User: The target is the ribosome hibernation promoting factor from Bacillota.
Target sequence: MGIVVSGQNVDITPALKQYAEKKLKKLQKFFDDREVEIEVILKVQRELHVADITIQVGGLLVRGEGKTDDMYASINVAVDRIERQIRKYKTRINRRMRKLDAQAAGVAVPAQAESDEADEPRLVKTKRFDVKPMSVEEAIMQMELLGHDFFVFRNDSTGGVNVVYRRNDGDYGLIEPESR
Starting binder sequence: GDDDEDEEEEVIYVLSFRHEGQPYFTLVDVPEDKEFALNDILQAAVDQGLPPELKERLMEATANGEFELYELPDDQ

Backbone model:
Amino acid sequence: MGIVVSGQNVDITPALKQYAEKKLKKLQKFFDDREVEIEVILKVQRELHVADITIQVGGLLVRGEGKTDDMYASINVAVDRIERQIRKYKTRINRRMRKLDAQAAGVAVPAQAESDEADEPRLVKTKRFDVKPMSVEEAIMQMELLGHDFFVFRNDSTGGVNVVYRRNDGDYGLIEPESR
Amino acid sequence: GDDDEDEEEEVIYVLSFRHEGQPYFTLVDVPEDKEFALNDILQAAVDQGLPPELKERLMEATANGEFELYELPDDQ
Repeated sequence: MGIVVSGQNVDITPALKQYAEKKLKKLQKFFDDREVEIEVILKVQRELHVADITIQVGGLLVRGEGKTDDMYASINVAVDRIERQIRKYKTRINRRMRKLDAQAAGVAVPAQAESDEADEPRLVKTKRFDVKPMSVEEAIMQMELLGHDFFVFRNDSTGGVNVVYRRNDGDYGLIEPESR
Repeated sequence: GDDDEDEEEEVIYVLSFRHEGQPYFTLVDVPEDKEFALNDILQAAVDQGLPPELKERLMEATANGEFELYELPDDQ
């Protein structure tokens, strides 16, 4: 487990670094002997202490953020959020493994029939989602009404899938895929 | 148990896309008893842990159809 703790405009005391590392090392039990890389970014924005923690395990990315008036509390919030996601992920994997064992109990098939499927991400089920047609102006309104950072829609003028987003300067941006 | 404090009926989605040729995937948990459109799941990913630099890439990947989103299978 590699843990990197850094600060942005905030003093990182040895005690604070040790606290973050101690809390995050408790998560190792969920990953067994997998390679885990963890980045902790601690910052203060006005009077809010922000702990931003990102964990990478293989191709899995899990991130938690805590914003409170105390950096130790913010680290706790971020770690708790990450732990909740990991527990749910690990539980569903464990349940799936038991389901496979039950289903394959009488059908223990050696696995070389389709050896190339391992190259793809394990695409068990693609969820089909409708992308609603609307104008750019309507998409912006939907984004703002929902409080979202960006919004995916089908542009009814071009027929293509677009994304609108809020720029840092308060104006809006539009991402249009290349048609070819 | 009848009323378990772990009775958060949440569906976990796996969101996958590429950044600089490297595949990234993240878990997004949303309440099961609510109908979610694609935009709700994408925003949940941002809210639940997507790094800011990957948010910009996700917006581009989504517009270009260069992402995958699938539900983790139901288990026993």
Every structure and every binding effect discussed here is a computed prediction; nothing has been measured.

User: Take the starting design as the reference. Binder Phe67 sits in a loop with no lasting contact to the target. What does Phe67Tyr do to predicted affinity?

Advisor: It is predicted to leave it about where it was, so the reference stays unchanged. Tyr67 only grazes the target's Val131, and binder Leu72 loses its contact with the target's Tyr89. The added hydroxyl probably matters little because this position lies at the margin of the interface.

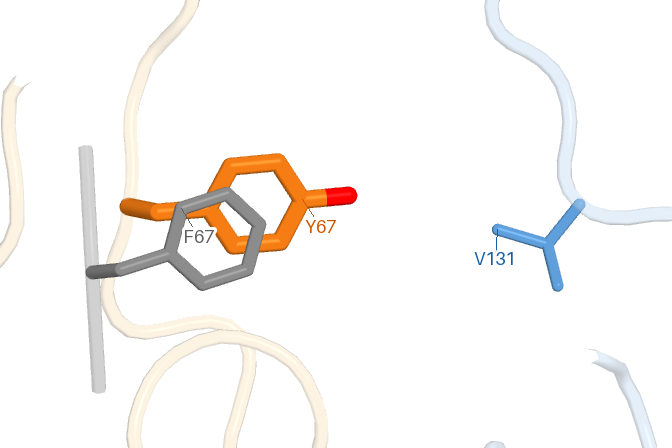
Close-up of Phe67Tyr, with the old side chain gray, the new one orange and the target's Val131 blue. Only one of the repeated predictions is pictured each time, with dashes for its possible hydrogen bonds; the discussion ignores those that don't recur across predictions.

User: Next, a double substitution, Glu8Pro with Asn39Asp. Glu8 is in a loop, away from the target. Asn39, on helix 1, lies against the target's Phe151 and Val152, and its side chain hydrogen-bonds to the backbone of Val152. Does the pair reduce how well the binder is predicted to hold on?

Advisor: Yes, the predicted hold is far weaker, and the reference stands. The model cannot place this candidate reliably, so its new contacts can't be read. Asp39 puts a negative charge where a neutral amide had been, which may suit this spot poorly, but the pair was not separated and Glu8Pro may share the blame.

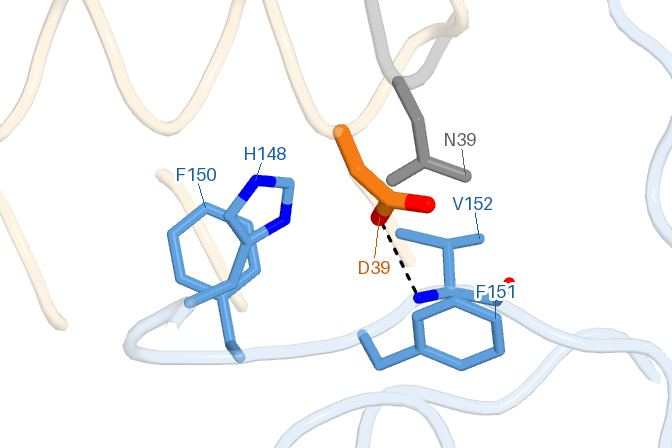
Close-up of Asn39Asp, showing the target's His148, Phe150, Phe151 and Val152.

User: Binder Met59, on helix 2, rests against the target's Phe150, Val163 and Tyr165. What is the impact of Met59Tyr on predicted binding strength?

Advisor: Predicted binding strength is essentially unaffected, and the reference keeps Met59. Tyr59 still meets Phe150 and Tyr165 but gives up Val163. Elsewhere, binder Tyr13 gains a hydrogen bond to the target's Lys127 and Glu71 a salt bridge with Lys125, while Asn39 loses Val152 and Asp47 comes near the like-charged Asp149. Both Met and Tyr are large enough to cover this greasy patch, which may be why the swap is tolerated.

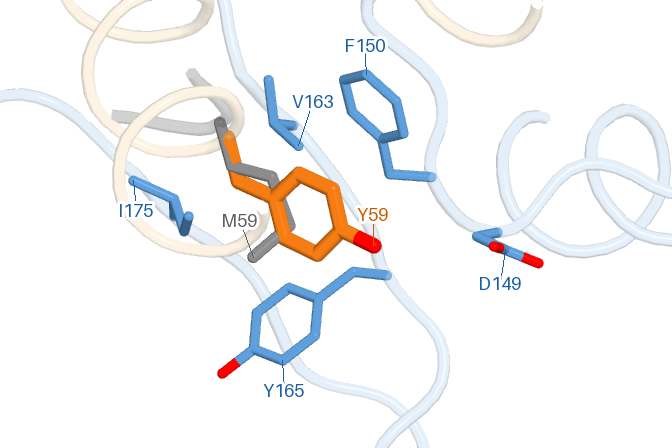
Close-up of Met59Tyr, showing the target's Asp149, Phe150, Val163, Tyr165 and Ile175.

User: Binder Leu50, in the loop after helix 1, makes slight contact with the target's Leu61. What does Leu50Lys do to predicted affinity?

Advisor: It is predicted to reduce it, so Leu50 stays in the reference. Lys50 finds no lasting partner on the target, and the whole binder shifts in the model. Binder Phe25 loses its backbone hydrogen bonds with Gly59 and Leu61, and Asp47 ends up near the target's Asp149, also negative. A likely reason is that a charged side chain is a poor replacement for a greasy one near Leu61.

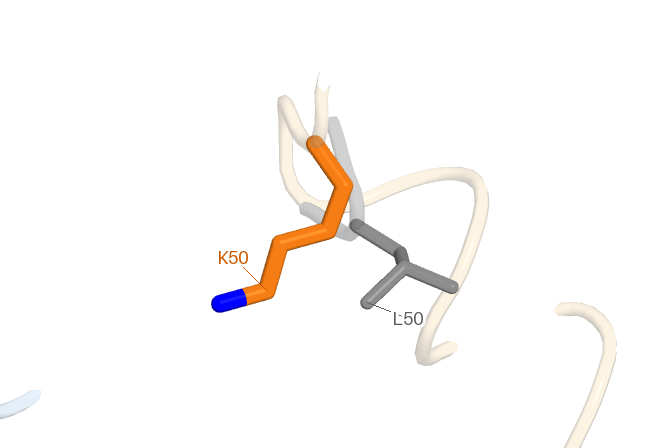
Close-up of Leu50Lys, with the old binder laid onto the new pose and no target residue near enough to be drawn.

User: Now Tyr24Phe with Gln43Tyr. Tyr24, on strand 2, lightly touches the target's Gln56 and Gly59. Gln43, on helix 1, lies against His148 and Asp149, hydrogen-bonding to Asp149 and, through its side chain, to that residue's backbone. Do these two substitutions reduce how well the binder is predicted to hold on?

Advisor: Yes, the predicted hold is reduced, and neither is kept. Phe24 retains only a light touch on Gly59. Tyr43 rests against His148 and Phe150, without the hydrogen bonds to Asp149. Binder Glu10 gains a salt bridge with Arg84 and Glu60 reaches Ile175, but Leu58 loses Phe150 and Ala63 loses Val163. Losing polar contacts at Asp149 may contribute, though the two substitutions can't be told apart.

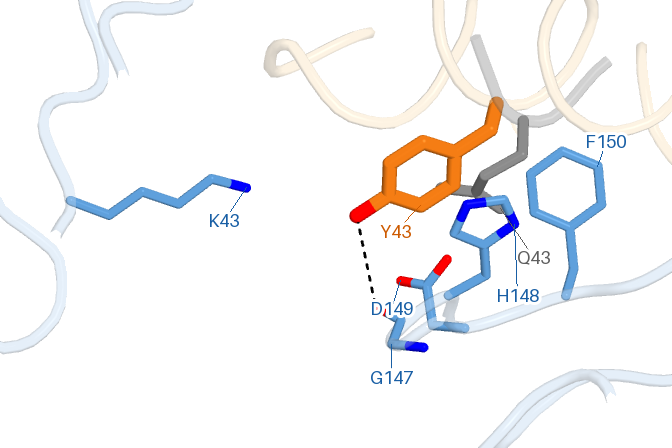
Close-up of Gln43Tyr, with the old binder laid onto the new pose and the target's Lys43, Gly147, His148, Asp149 and Phe150 drawn.

User: Leu27Tyr and Leu69Met come together in the next candidate. Binder Leu27, on strand 2, rests against the target's Leu60; Leu69, on strand 3, rests against Phe129. What is their impact on predicted binding strength?

Advisor: Predicted binding strength is about the same, and the reference is not replaced. Tyr27 leaves Leu60 and makes only slight contact with Ile93, while Met69 stays against Phe129. Met is greasy like Leu, which probably explains the kept contact, but a small gain and a small loss could also be cancelling out.

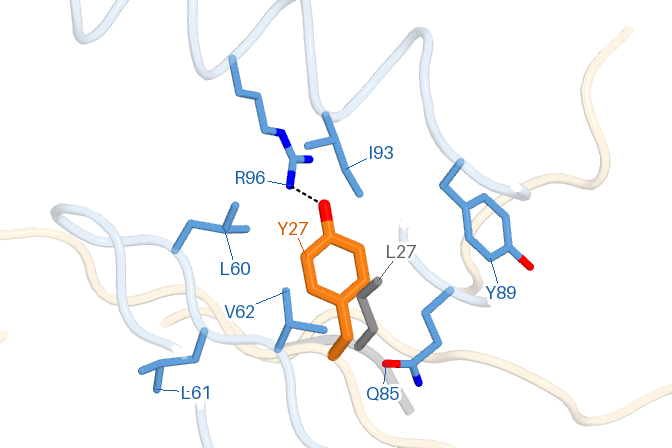
Close-up of Leu27Tyr, showing the target's Leu60, Leu61, Val62, Gln85, Tyr89, Ile93 and Arg96.

User: Consider Glu8Asp with Pro73Phe. Binder Glu8 has no lasting target contact, and Pro73, in the loop near the C-terminus, sits against the target's Val124. What does the pair do to predicted affinity?

Advisor: It is predicted to lower it, so both old residues remain. Asp8 still touches nothing lasting, while Phe73 moves from Val124 to Lys125. Binder Leu72 also loses Tyr89, but the same loss accompanied Phe67Tyr without a predicted penalty, so it is a weak explanation. Trading a greasy neighbor for a charged one may be part of it.

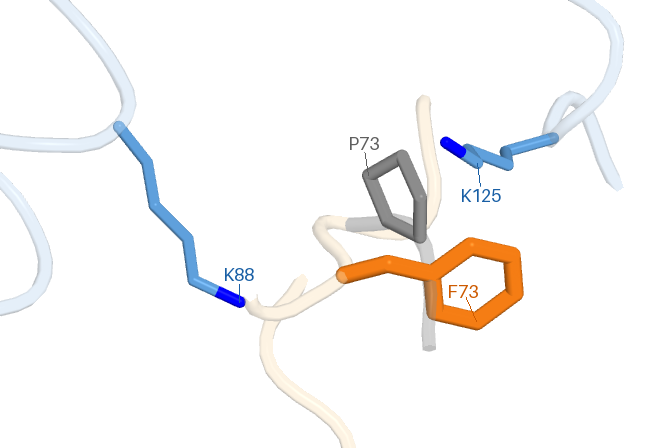
Close-up of Pro73Phe, with the old binder laid onto the new pose and the target's Lys88 and Lys125 drawn.

User: Binder Leu58, on helix 2, lies against the target's Phe150. Does Leu58Met reduce how well the binder is predicted to hold on?

Advisor: Yes, a reduced hold is predicted, and Leu58 stays. Met58 still covers Phe150. Around it, Met59 and Glu60 pick up Ile175, while Gln43 loses its hydrogen bond to Asp149 and Ala63 loses Val163. These mixed changes don't clearly explain the drop; Met's different shape may simply fit less well here.

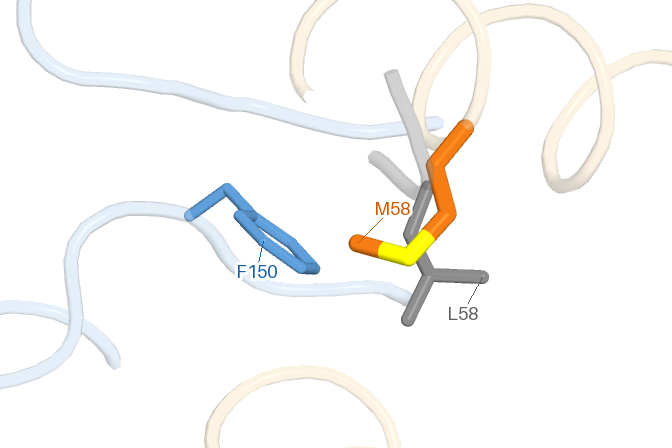
Close-up of Leu58Met against the target's Phe150.

User: Pro52, at the start of the binder's helix 2, has no lasting contact with the target. What is the impact of Pro52Tyr on predicted binding strength?

Advisor: Predicted binding strength decreases, and the reference keeps Pro52. Tyr52 makes no lasting contact either, so the contacts don't explain the result. All that can be said is that a bulkier aromatic side chain here brings no visible compensation.

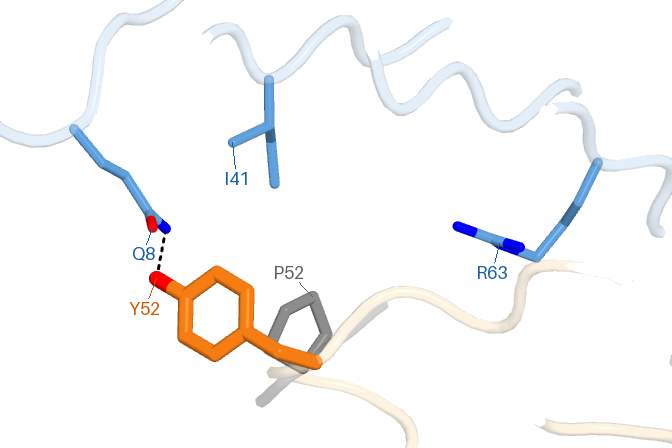
Close-up of Pro52Tyr, showing the target's Gln8, Ile41 and Arg63.

User: Next come Ile12Ser and Leu27Phe together. Binder Ile12, on strand 1, rests against the target's Tyr89, and Leu27, on strand 2, against Leu60. What do they do to predicted affinity?

Advisor: They are predicted to raise it, and this candidate becomes the reference, now carrying Ser12 and Phe27. Ser12 hydrogen-bonds to the target's Lys88 and lies against it. Phe27 keeps Leu60 and adds Tyr89, and binder Asp47 gains a backbone hydrogen bond to Arg63. A greasy aromatic ring next to Leu60 and Tyr89 is a plausible source of the gain, but the model doesn't separate it from Ser12's contribution.

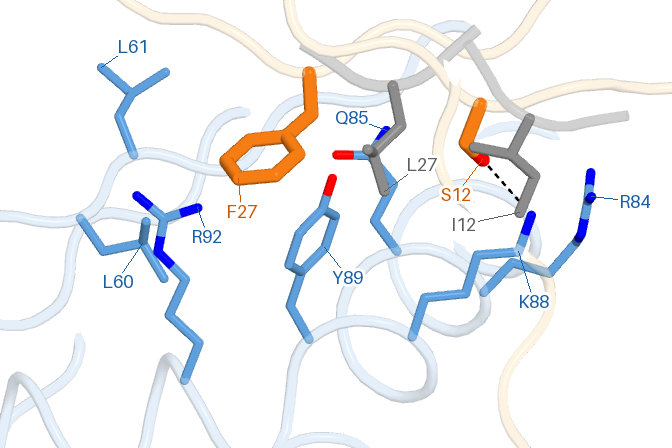
Close-up of Ile12Ser and Leu27Phe, showing the target's Leu60, Leu61, Arg84, Gln85, Lys88, Tyr89 and Arg92.

User: Against that new reference, try Leu38Met with Ala44Tyr, both on helix 1. Leu38 lies against the target's Phe129 and Val152; Ala44 has no lasting contact. Does the pair reduce how well the binder is predicted to hold on?

Advisor: Yes, the hold is predicted to weaken, so neither is carried forward. Met38 keeps both of Leu38's neighbors, and Tyr44 finds none. Binder Phe25 gains Leu60 and Thr26 gains Leu61, but Phe36 loses Lys132, Gln142 and Leu146. That loss may matter more than the gains, though which substitution causes it is unknown.

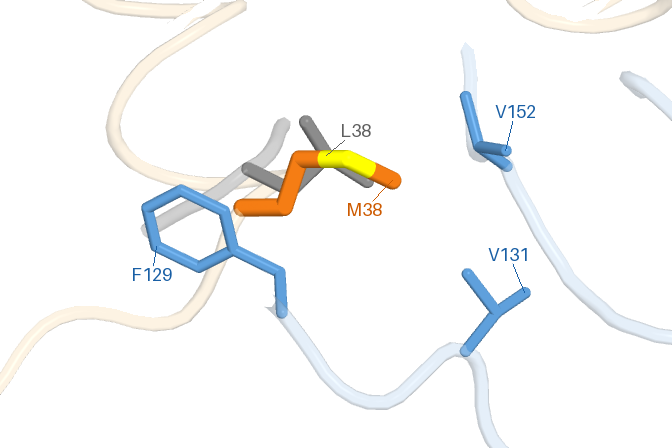
Close-up of Leu38Met, showing the target's Phe129, Val131 and Val152.

User: Binder Tyr13, on strand 1, hydrogen-bonds to the target's Lys127 and lies against Phe129. What is the impact of Tyr13Phe on predicted binding strength?

Advisor: Predicted binding strength decreases, and Tyr13 is retained. Phe13 has no lasting contact with the target. Thr26 gains Leu61 and Lys55 gains Phe150, but Phe36 again loses Lys132, Gln142 and Leu146. Without its hydroxyl the side chain can no longer hydrogen-bond to Lys127, a likely part of the cost.

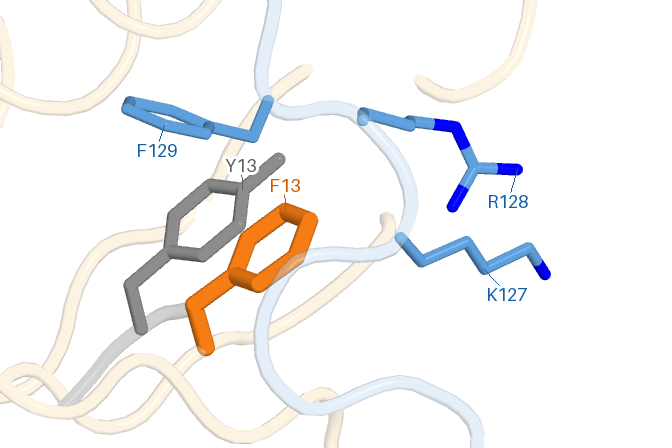
Close-up of Tyr13Phe, showing the target's Lys127, Arg128 and Phe129.

User: Leu38Ile is now paired with Leu69Gln. Binder Leu38 touches the target's Phe129 and Val152, and Leu69 touches Phe129. What does this do to predicted affinity?

Advisor: It is predicted to cut it severely, and the reference is unchanged. Ile38 and Gln69 nonetheless keep those same neighbors. Phe25 gains Gly59 and Leu60, and Leu72 gains Arg92, while Tyr70 loses Leu123 and Glu71 its salt bridge with Lys127. Polar Gln beside Phe129 is a reasonable suspect, but Ile38 can't be cleared.

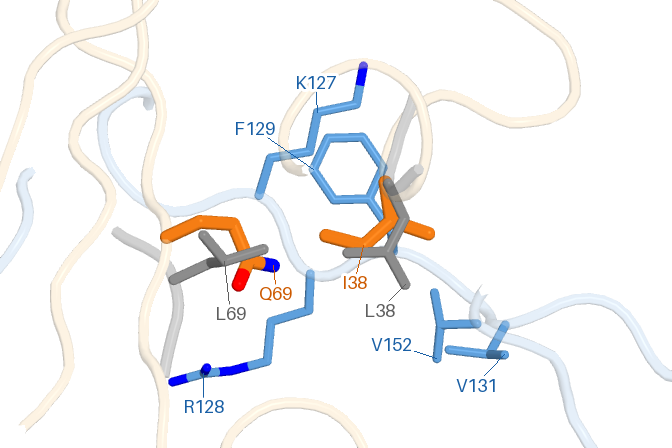
Close-up of Leu38Ile and Leu69Gln, showing the target's Lys127, Arg128, Phe129, Val131 and Val152.

User: Binder Val14, on strand 1, has no lasting target contact. Does Val14Leu reduce how well the binder is predicted to hold on?

Advisor: No, a firmer hold is predicted, and Leu14 joins Ser12 and Phe27 in the reference. Leu14 itself only grazes the target's Arg96. On strand 2, Tyr24 gains Leu61 and Phe25 gains Gly59 and Leu60. Against that, Gln43 loses its hydrogen bond to Asp149, Gln48 loses Arg63 and Asn64 loses Pro177. The larger greasy side chain may help indirectly, by supporting strand 2.

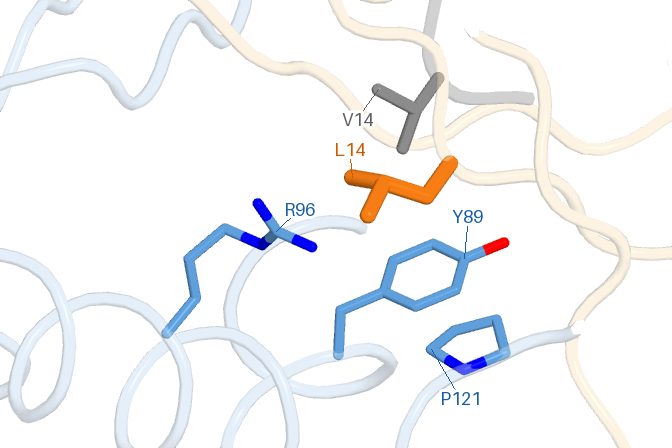
Close-up of Val14Leu, showing the target's Tyr89, Arg96 and Pro121.

User: Tyr13Phe can be asked again in this new setting, where binder Tyr13 rests against the target's Phe129. What is its impact on predicted binding strength now?

Advisor: Predicted binding strength decreases here too, and Tyr13 remains. Phe13 leaves Phe129 for Val124, which Leu69 also reaches. Phe27 loses its backbone hydrogen bond to Gln85, Ala37 loses Phe129 and Leu38 loses Val152. Removing one hydroxyl is unfavorable in both settings, which suggests that its polarity is useful at this position.

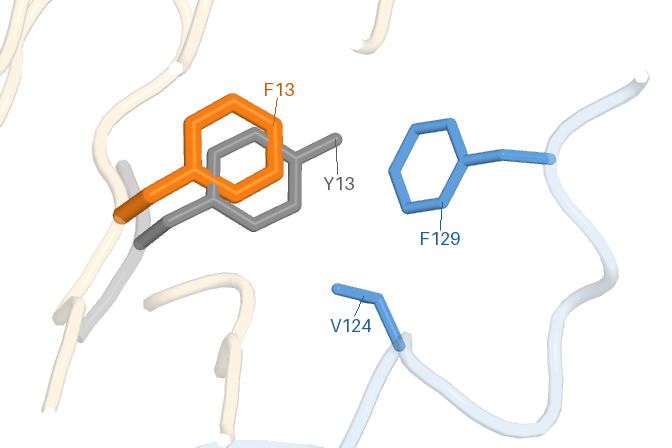
Close-up of Tyr13Phe in the newer reference, showing the target's Val124 and Phe129.

User: Binder Ala37, at the start of helix 1, sits against the target's Phe129. What does Ala37Asn do to predicted affinity?

Advisor: It is predicted to lower it, so Ala37 stays. Asn37 has no lasting contact with the target. Tyr24 also loses Gly59, and Phe36 loses Lys132 and Gln142. A larger, polar side chain probably suits the space beside Phe129 less well than a small greasy one.

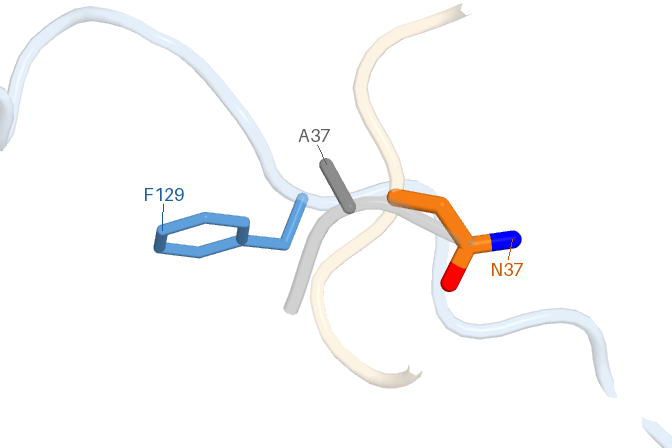
Close-up of Ala37Asn beside the target's Phe129.

User: Which candidate is best overall, and what does this target want from a binder?

Advisor: The best is the reference with Ile12Ser, Val14Leu and Leu27Phe, predicted to bind far better than the starting design.
Final binder sequence: GDDDEDEEEEVSYLLSFRHEGQPYFTFVDVPEDKEFALNDILQAAVDQGLPPELKERLMEATANGEFELYELPDDQ

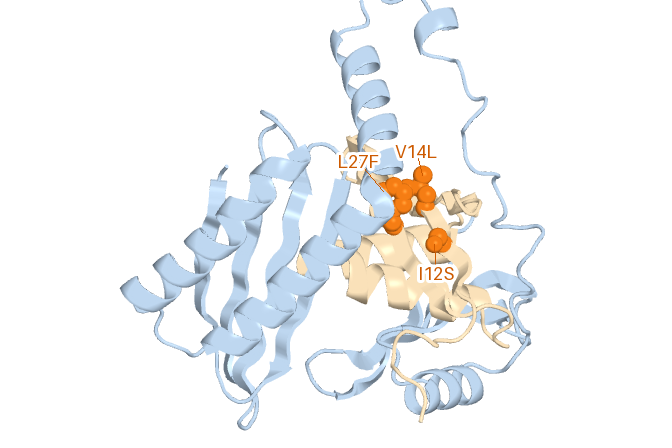
The whole final complex, target pale blue and binder pale orange, with the side chains that differ from the start as orange spheres.

Advisor: The predictions favor a greasy binder face with a few well-placed polar groups. On strand 2, Phe25 pairs through its backbone with the target's Gly59 and Leu61, while Phe27 covers Leu60, Tyr89 and Ile93. Phe at 27 looks better than Tyr, although each was tried alongside another substitution. On strand 1, position 13 favors Tyr over Phe, position 14 favors Leu over Val, and Ser12 is acceptable beside Tyr89.

Helix 1 needs a small greasy residue at 37 and keeps Leu38 and Ile41 against Phe129, with Leu42 against Phe150. Asn39 and Gln43 supply polar contacts to Val152 and Asp149; replacing either came with a predicted loss, but always within a pair. On helix 2, Leu58 is favored over Met, position 59 accepts Met or Tyr, and Lys55 forms a salt bridge with Asp149. On strand 3, position 69 seems to want a greasy side chain against Phe129.

The predictions advise against Lys at 50, Asn at 37 and Tyr at 52. They also caution against Phe at 73 and Gln at 69, with less certainty because each had a partner. Finally, positions 14 and 52 show that a residue with little or no contact of its own can still change the predicted outcome.